# Exploring a nanobody interface with an SH3 domain-containing protein

The target is an SH3 domain-containing protein from Oscillatoriales.

Target sequence: MPQPKIYPHIIPAILAAYTILSSAALANQPPPPDAKGRFYNIDWPTWRVVDRDPRGLNCRRGPGINHSIVTRLRLMTLLTPVTPRRLEVDKDGDPWMEVRLSNGGSCFISANTWYVMPSWEEQGRR

Starting nanobody, numbered sequentially along the chain: QVQLQESGGGLVQAGGSLRLSCAASGSSSKPDIMGWYRQAPGKQRELVAHSVLGGKTIYADSVKGRFTISRDNAKNTVYLQMNSLKPEDTAVYYCNALIYTRRVGAQEYWGQGTQVTVSS

Predicted structure:
């Protein structure tokens, strides 16, 4: 009696297809911060400002608070890290990410959950 | 520990309305930002609307004038009233919350999603 190919092939194929889709969605997850909220891995295409300061998030010429402010970024502004040199660590060991500006320039923001979080919104956009 | 529970999705005719709800539980802090994202098959997840506690609402251009976000802060619940629905609004709608803590700043939470299907 031939085994119904539908049952074994459908069940493994459904699980494999579901697993592949689920694994792809799970594998494409934003990098987590460390226990102090710091991002030492910024390999994600789009980020957003989560700094609640009404004056905005300072974006600086270099990695660290000792660098001059280029601009201020409003809460929920979407950001794209530059490449290469997307992450720099300052003298205190704190991570900073360099982000693109719309005018073609760039600046650095502190890369932690007080200021920035990964975003799903602009995957695949420039 | 923090959980977001969506409800209110379903099948609706074009031009119709739906109201989505999302309740946040398991947090001692009120969410600073609650909102909605959506993802259609084969497309990227996109912002629909955010509501900032004590602040402004933000909408995607594609839904302005048709969708309204509101909050019930006593219940840690956000609502999305969706009017004049179009087939292009068909997607899984995800609730999102940002909760700020003293130790680590912002933490982000997602619901499991609710399907909205708009038939022509």
């Amino acid at each position: 009696m031939p085994q119904p190919k539908i049952y074994p092939h459908i069940i493994p194929a459904i699980l494999a297809a579901y697993t592949i889709l689920s694994s792809a969605a799970l594998a494409n997850q934003p990098p987590p911060p460390d226990a102090k909220g710091r991002f030492y891995n910024i390999d994600w295409p789009t980020w957003r400002v989560v700094d609640r300061d009404p004056r905005g998030l300072n974006c600086r010429r270099g990695p660290g608070i000792n660098h001059s402010i280029v601009t201020r970024l409003r809460l929920m502004t979407l950001l794209t890290p530059v490449t290469p040199r997307r992450l720099e660590v300052d003298k205190d060991g704190d991570p900073w990410m360099e982000v693109r500006l719309s005018n073609g320039g760039s600046c650095f923001i502190s890369a932690n959950t007080w200021y920035v979080m990964p975003s799903w919104e602009e995957q695949g956009r420039r | 520990q923090v959980q977001l529970q969506e409800s209110g999705g379903g099948l609706v005719q074009a031009g119709g309305s739906l109201r989505l709800s999302c309740a946040a539980s398991g947090s001692s802090s009120k969410p600073d930002i609650m909102g909605w994202y959506r993802q259609a098959p084969g497309k990227q997840r996109e912002l629909v609307a955010h509501s900032v506690l004590g602040g402004k609402t933000i909408y995607a251009d594609s839904v302005k004038g048709r969708f309204t976000i509101s909050r019930d802060n006593a219940k840690n619940t956000v609502y999305l009233q969706m009017n004049s629905l179009k087939p292009e609004d068909t997607a899984v709608y995800y609730c999102n919350a940002l909760i700020y803590t003293r130790r680590v700043g912002a933490q982000e939470y997602w619901g499991q999603g609710t399907q909205v299907t708009v038939s022509s």

All structures and binding outcomes here are computed predictions, not laboratory measurements.

## 1. Arg103Trp + Glu108Gln

What happens when the binder's CDR3 gives up two charged side chains?

Result: Predicted affinity falls sharply. Originally, Arg103 only grazes target Ala35, while Glu108 forms a salt bridge with target Arg48. Losing that bridge may matter, but the variant cannot be placed reliably, and neither replacement can be blamed alone.

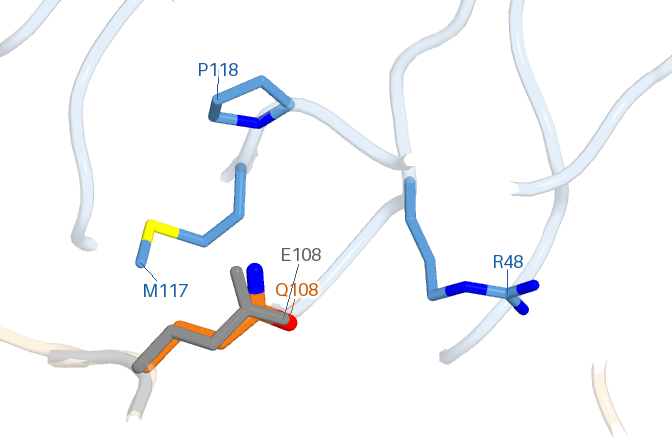
Glu108Gln, with the old side chain in gray, the new in orange, and target Arg48, Met117 and Pro118 in blue. Each close-up shows one of several predicted models, with close polar atoms joined by dashes; some don't hold up in repeat predictions, and the text doesn't count them.

## 2. Ala106Gly

Does a single methyl group in CDR3 matter?

Result: The variant comes out behind in the prediction. Glycine keeps the backbone hydrogen bond with target Thr113 but loses alanine's packing against target Val50. The binder shifts and gains contacts with target Trp114 and Met117, which apparently do not compensate.

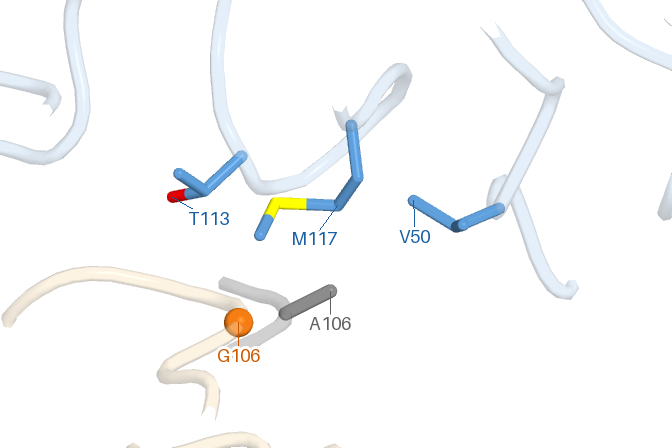
Ala106Gly with target Val50, Thr113 and Met117.

## 3. Arg103Ser

Can a small, polar serine stand in for this CDR3 arginine?

Result: The replacement is predicted to be neutral. Arginine brushes target Ala35 and serine brushes target Trp114, so neither seems to contribute much. The starting design remains the current lead.

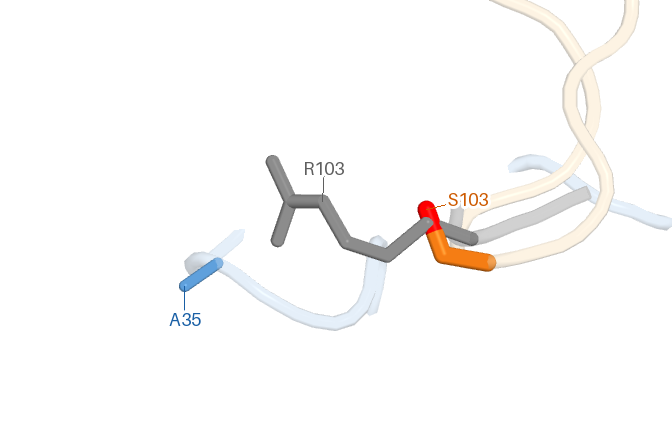
Arg103Ser with target Ala35.

## 4. Asp32Glu

What does lengthening an acidic CDR1 side chain by one carbon do?

Result: Predicted affinity is about unchanged. Both acids lie against target Arg52 and form a salt bridge with it, so the extra reach appears to add little. Binder Glu108 gains contact with target Met117, but the variant is not kept.

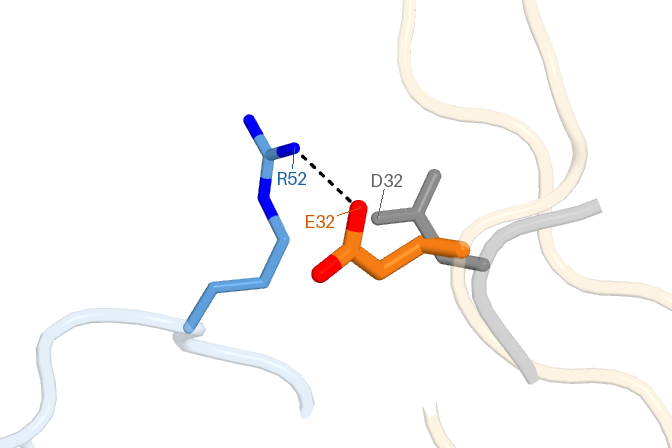
Asp32Glu with target Arg52.

## 5. Ser28Thr + Asp32Leu

Suppose that acid becomes hydrophobic, and a nearby CDR1 serine becomes threonine: which way does the prediction move?

Result: Predicted affinity increases, and this variant becomes the current lead. Leu32 gives up the salt bridge but rests against both Arg52 and Leu75 of the target. Position 28 makes no lasting contact before or after.

The binder shifts, gaining contacts from Val52, Leu98 and Tyr100 to target Met76, Met117 and Trp114, respectively. Binder Tyr37 loses its hydrogen bond to target Arg48, and binder His50 and Ile58 leave Met76. Leucine plausibly suits the nonpolar surface of Leu75 and the arginine's stem, although the two replacements are not separated here.

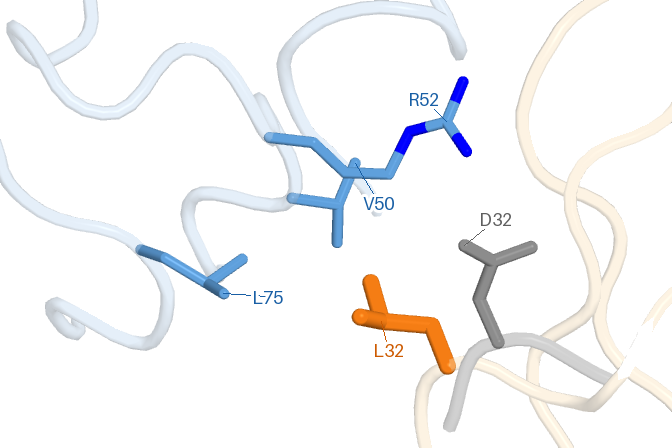
Asp32Leu with target Val50, Arg52 and Leu75.

## 6. Tyr100Val + Val104Ile

How does CDR3 respond when one side chain shrinks and another grows?

Result: Predicted affinity decreases. Tyr100 lies against target Arg52 and Trp114, whereas valine reaches only Arg52, and the binder moves. Position 104 keeps its backbone hydrogen bond to target Thr113. The missing ring is the likelier cause, though isoleucine may contribute.

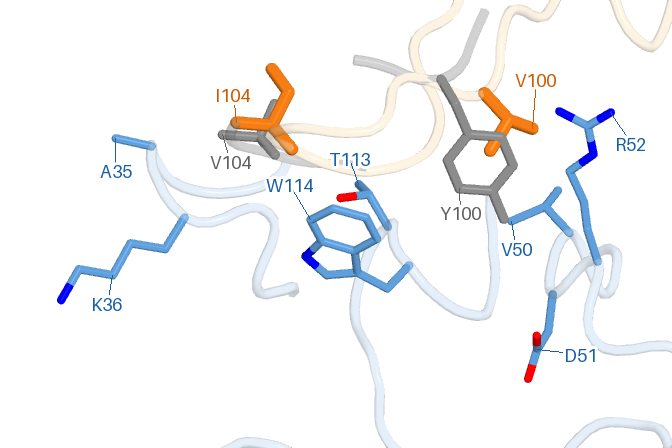
Tyr100Val + Val104Ile with target residues including Arg52, Thr113 and Trp114.

## 7. Lys56Leu

What if a CDR2 lysine becomes leucine?

Result: The replacement is predicted to be beneficial and joins the current lead. Lysine has no stable target contact, but leucine settles against target Met76, and binder His50 and Ile58 return to that residue. A nonpolar side chain probably helps CDR2 gather around the hydrophobic methionine.

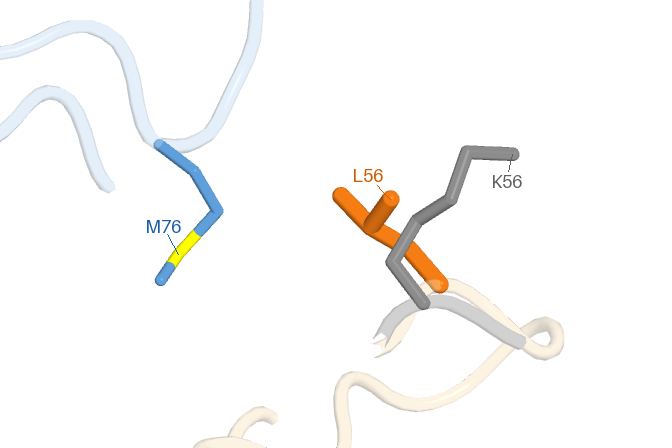
Lys56Leu with target Met76.

## 8. Gly105Tyr

What follows from putting an aromatic ring on this CDR3 glycine?

Result: Predicted affinity falls steeply. Glycine only skims target Thr113 and Trp114. Tyrosine reaches target Lys36 and Asn112, but binder Val104 loses its Lys36 contact and its hydrogen bond to Thr113. Binder Ala106 trades its backbone-to-backbone bond with Thr113 for a different hydrogen bond to that residue. The added bulk seems to disturb the loop's alignment.

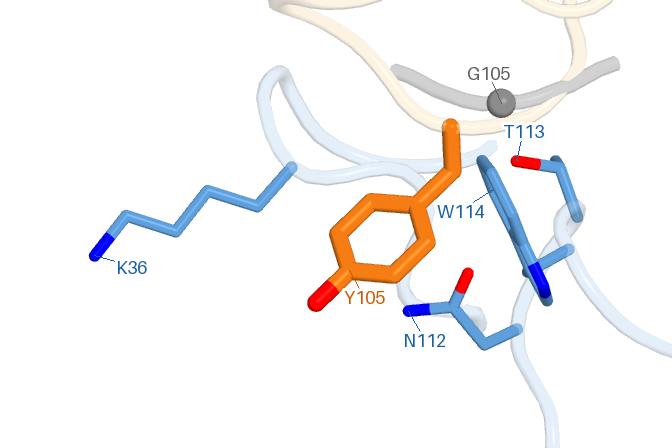
Gly105Tyr with target Lys36, Asn112, Thr113 and Trp114.

## 9. Gly105Glu

How does a flexible, acidic side chain fare at the same position?

Result: This variant comes out far behind in the prediction. Glycine's light contact with target Thr113 and Trp114 gives way to a complex too uncertain to interpret. The loop may need glycine's small size or unusual backbone freedom.

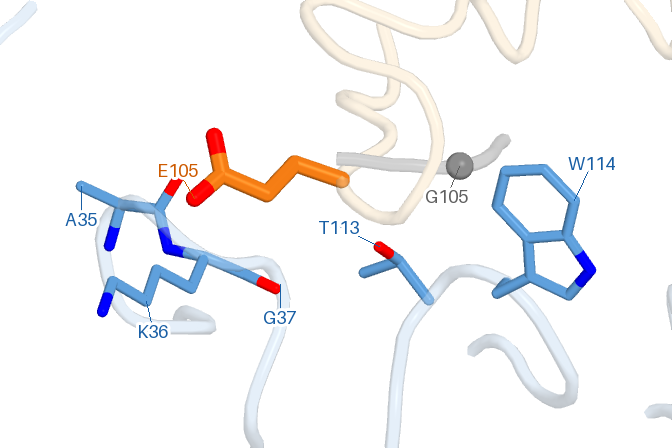
Gly105Glu with target residues including Lys36, Thr113 and Trp114.

## 10. Val52Thr + Glu108Gln

What comes of two replacements, in CDR2 and CDR3, that preserve shape but alter chemistry?

Result: Together they are predicted to be strongly deleterious. Binder Val52 sits against target Met76, which threonine hardly touches. The binder shifts, and its His50 and Ile58 also lose Met76. Gln108 makes fuller contact with target Met117 than glutamate does. A hydroxyl may disrupt the packing around Met76, but the two effects cannot be separated.

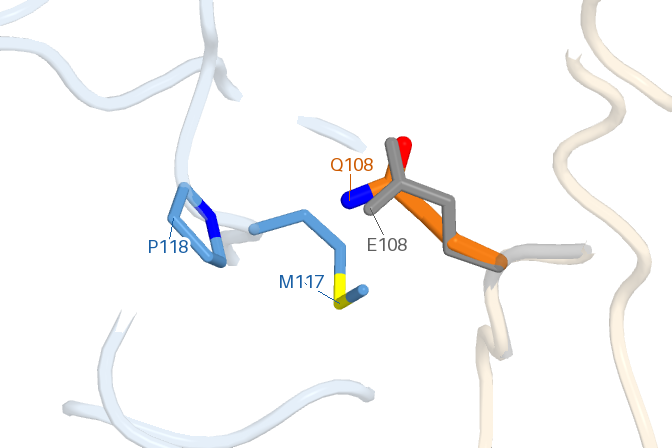
Glu108Gln with target Met117 and Pro118, the old binder superimposed on the new pose.

## 11. Gly105Lys

Does a positive charge suit position 105 in CDR3?

Result: Predicted affinity decreases greatly. Glycine lies lightly beside target Thr113 and Trp114, while lysine yields no dependable model of the contacts. With aromatic, acidic and basic replacements all disfavored, size or backbone geometry is a likelier explanation than charge.

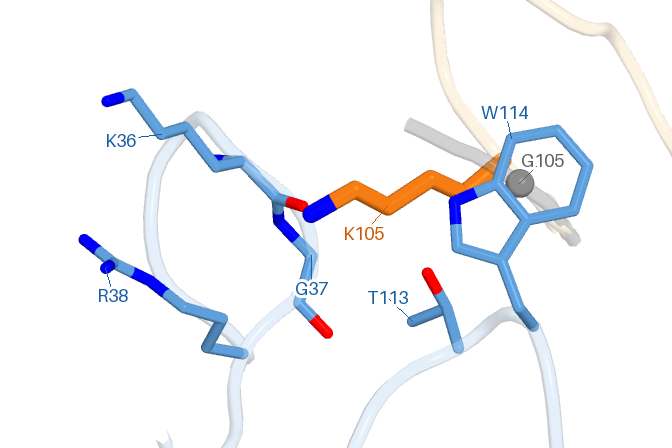
Gly105Lys superimposed on the earlier design's pose, with target residues including Lys36, Arg38, Thr113 and Trp114.

## 12. Ala106Leu

What does a larger hydrophobic side chain do at this CDR3 alanine?

Result: The prediction puts the variant far behind. Alanine touches target Met117 and shares a backbone hydrogen bond with target Thr113. Leucine contacts target Val50, Thr113 and Met117, but binder Tyr100 loses its hydrogen bond to the backbone of target Trp114. Leucine may crowd the site, whereas glycine may underfill it.

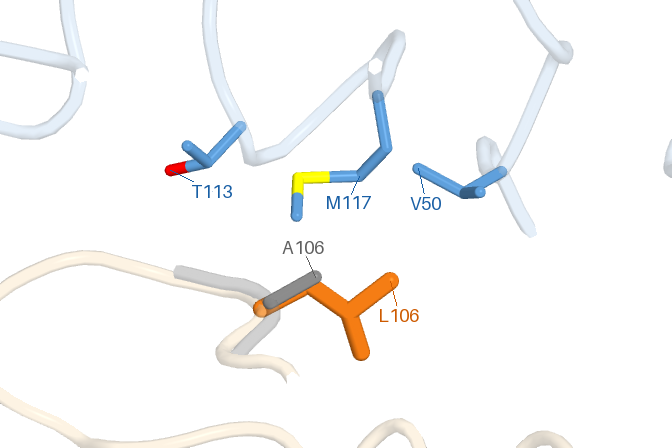
Ala106Leu with target Val50, Thr113 and Met117.

## 13. Tyr100Trp

How does tryptophan compare with tyrosine in CDR3?

Result: Predicted affinity rises, making this the current lead. Tryptophan retains the packing against target Arg52 and Trp114 and the hydrogen bond to Trp114's backbone, but lacks tyrosine's bond to the backbone of target Val50. The backbone of binder Arg102 gains a hydrogen bond to Trp114, while binder Val104 leaves target Lys36. The broader ring may seat the loop more snugly.

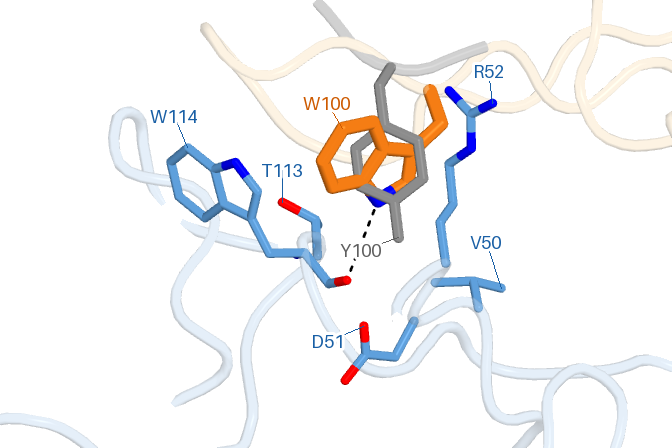
Tyr100Trp with target residues including Val50, Arg52 and Trp114.

## 14. Leu32Asn

Can a polar side chain of similar size take leucine's place in CDR1?

Result: Predicted affinity falls by a wide margin. Leucine spans target Arg52 and Leu75, while asparagine merely grazes Arg52. The binder shifts, gaining contacts with target Val50 and Lys36, but its Trp100 and Arg102 lose their hydrogen bonds to target Trp114. Packing in CDR1 thus appears to help position CDR3.

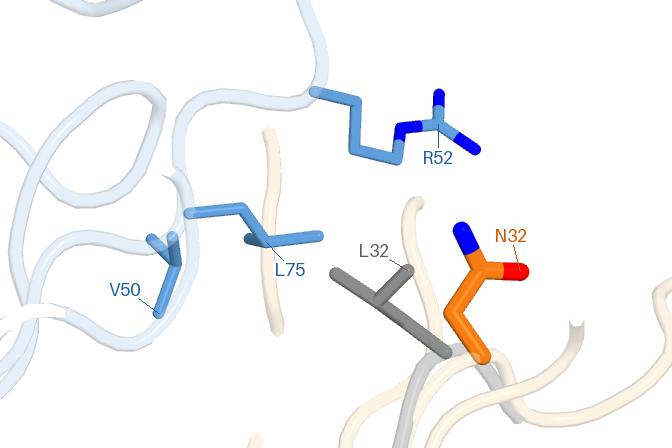
Leu32Asn with target Val50, Arg52 and Leu75.

## 15. Val52Gly

What happens when this CDR2 side chain is removed?

Result: The replacement is predicted to be deleterious. Glycine keeps little of valine's contact with target Met76. As the binder moves, its Leu32, Arg45 and His50 lose target Leu75, Trp120 and Met76, respectively. New contacts with target Val50, Arg48 and Glu121 seem insufficient to compensate.

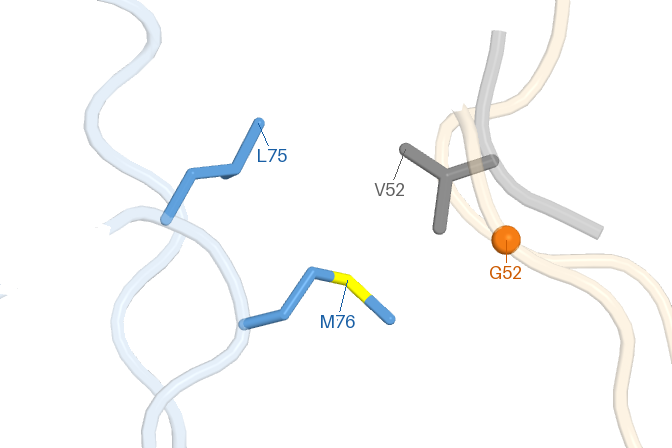
Val52Gly with target Leu75 and Met76.

## 16. Leu32Lys + Leu56Ile

What is the effect of a positive charge in CDR1 together with different branching in CDR2?

Result: Predicted affinity decreases sharply. Lys32 loses leucine's contact with target Leu75 and scarcely meets target Arg52. Leu56 by now only brushes target Met76, and isoleucine makes no lasting contact. In the shifted binder, Trp100 gains target Val50, but both it and Arg102 lose their hydrogen bonds to target Trp114. The resemblance to Leu32Asn points toward position 32, perhaps with added charge repulsion, without ruling out Ile56.

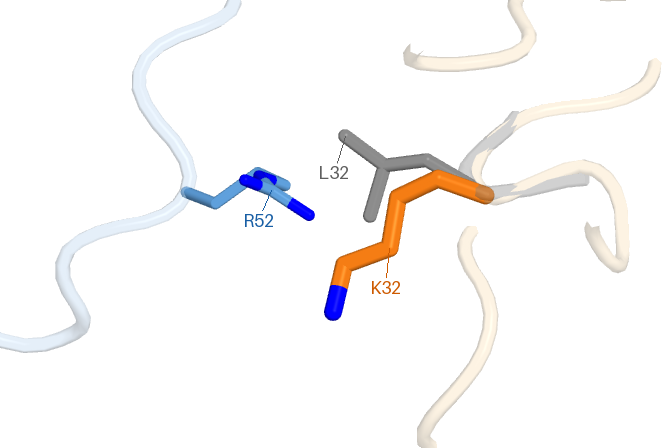
Leu32Lys with target Arg52, the old binder superimposed on the new pose.

## 17. His50Lys

How does lysine fare in place of this CDR2 histidine?

Result: It is predicted to be strongly deleterious. Histidine rests against target Met76, whereas lysine puts a positive charge near target Arg48, where repulsion is likely. The binder shifts, and despite new CDR1 contacts, its Leu32, Arg45 and Ile58 lose target Arg52, Trp120 and Met76, respectively.

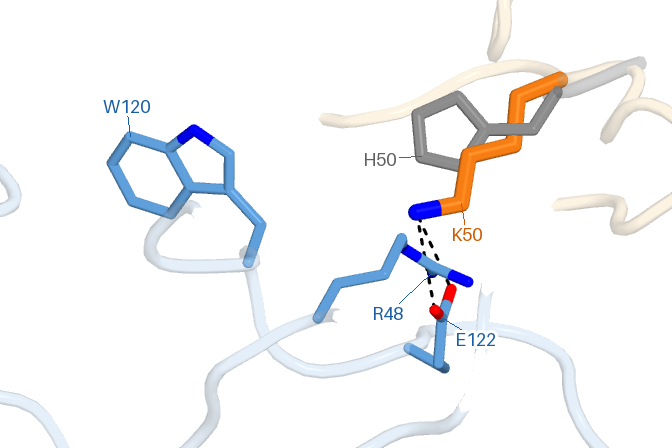
His50Lys with target Arg48, Trp120 and Glu122, the old binder superimposed on the new pose.

## What does this target want from a binder?

The best design carries Ser28Thr + Asp32Leu + Lys56Leu + Tyr100Trp. It comes out far ahead of the start in the prediction, with a confidently modelled interface.

Final sequence: QVQLQESGGGLVQAGGSLRLSCAASGSTSKPLIMGWYRQAPGKQRELVAHSVLGGLTIYADSVKGRFTISRDNAKNTVYLQMNSLKPEDTAVYYCNALIWTRRVGAQEYWGQGTQVTVSS

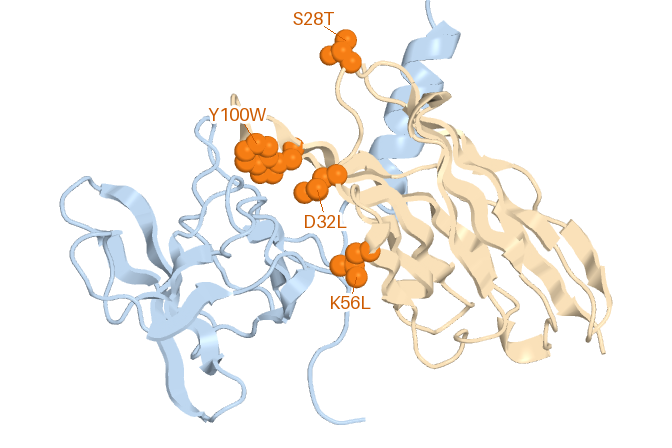
The final complex, with the target in pale blue, the binder in pale orange, and side chains that differ from the start as orange spheres.

The predictions favor largely nonpolar packing around target Leu75 and Met76. Binder Leu32 bridges target Arg52 and Leu75, while binder Ile33, His50, Val52 and Ile58 surround Met76. Leucine is preferred to lysine at binder position 56, although its final contact is slight.

In CDR3, they favor a large aromatic at 100 against target Arg52 and Trp114, glycine at 105, and alanine at 106. This combination accompanies backbone hydrogen bonds from binder Arg102 to target Trp114 and from binder Val104 and Ala106 to target Thr113. Framework Tyr37, Arg45 and Trp110 meet target Trp120, and framework Leu47 meets target Glu121, though no variant tests these positions.

The predictions disfavor asparagine at binder position 32, lysine at 50, glycine at 52, and added bulk at 105 or 106. Lys32, Thr52, Val100 and Gln108 are also suspect, but appear only in paired replacements.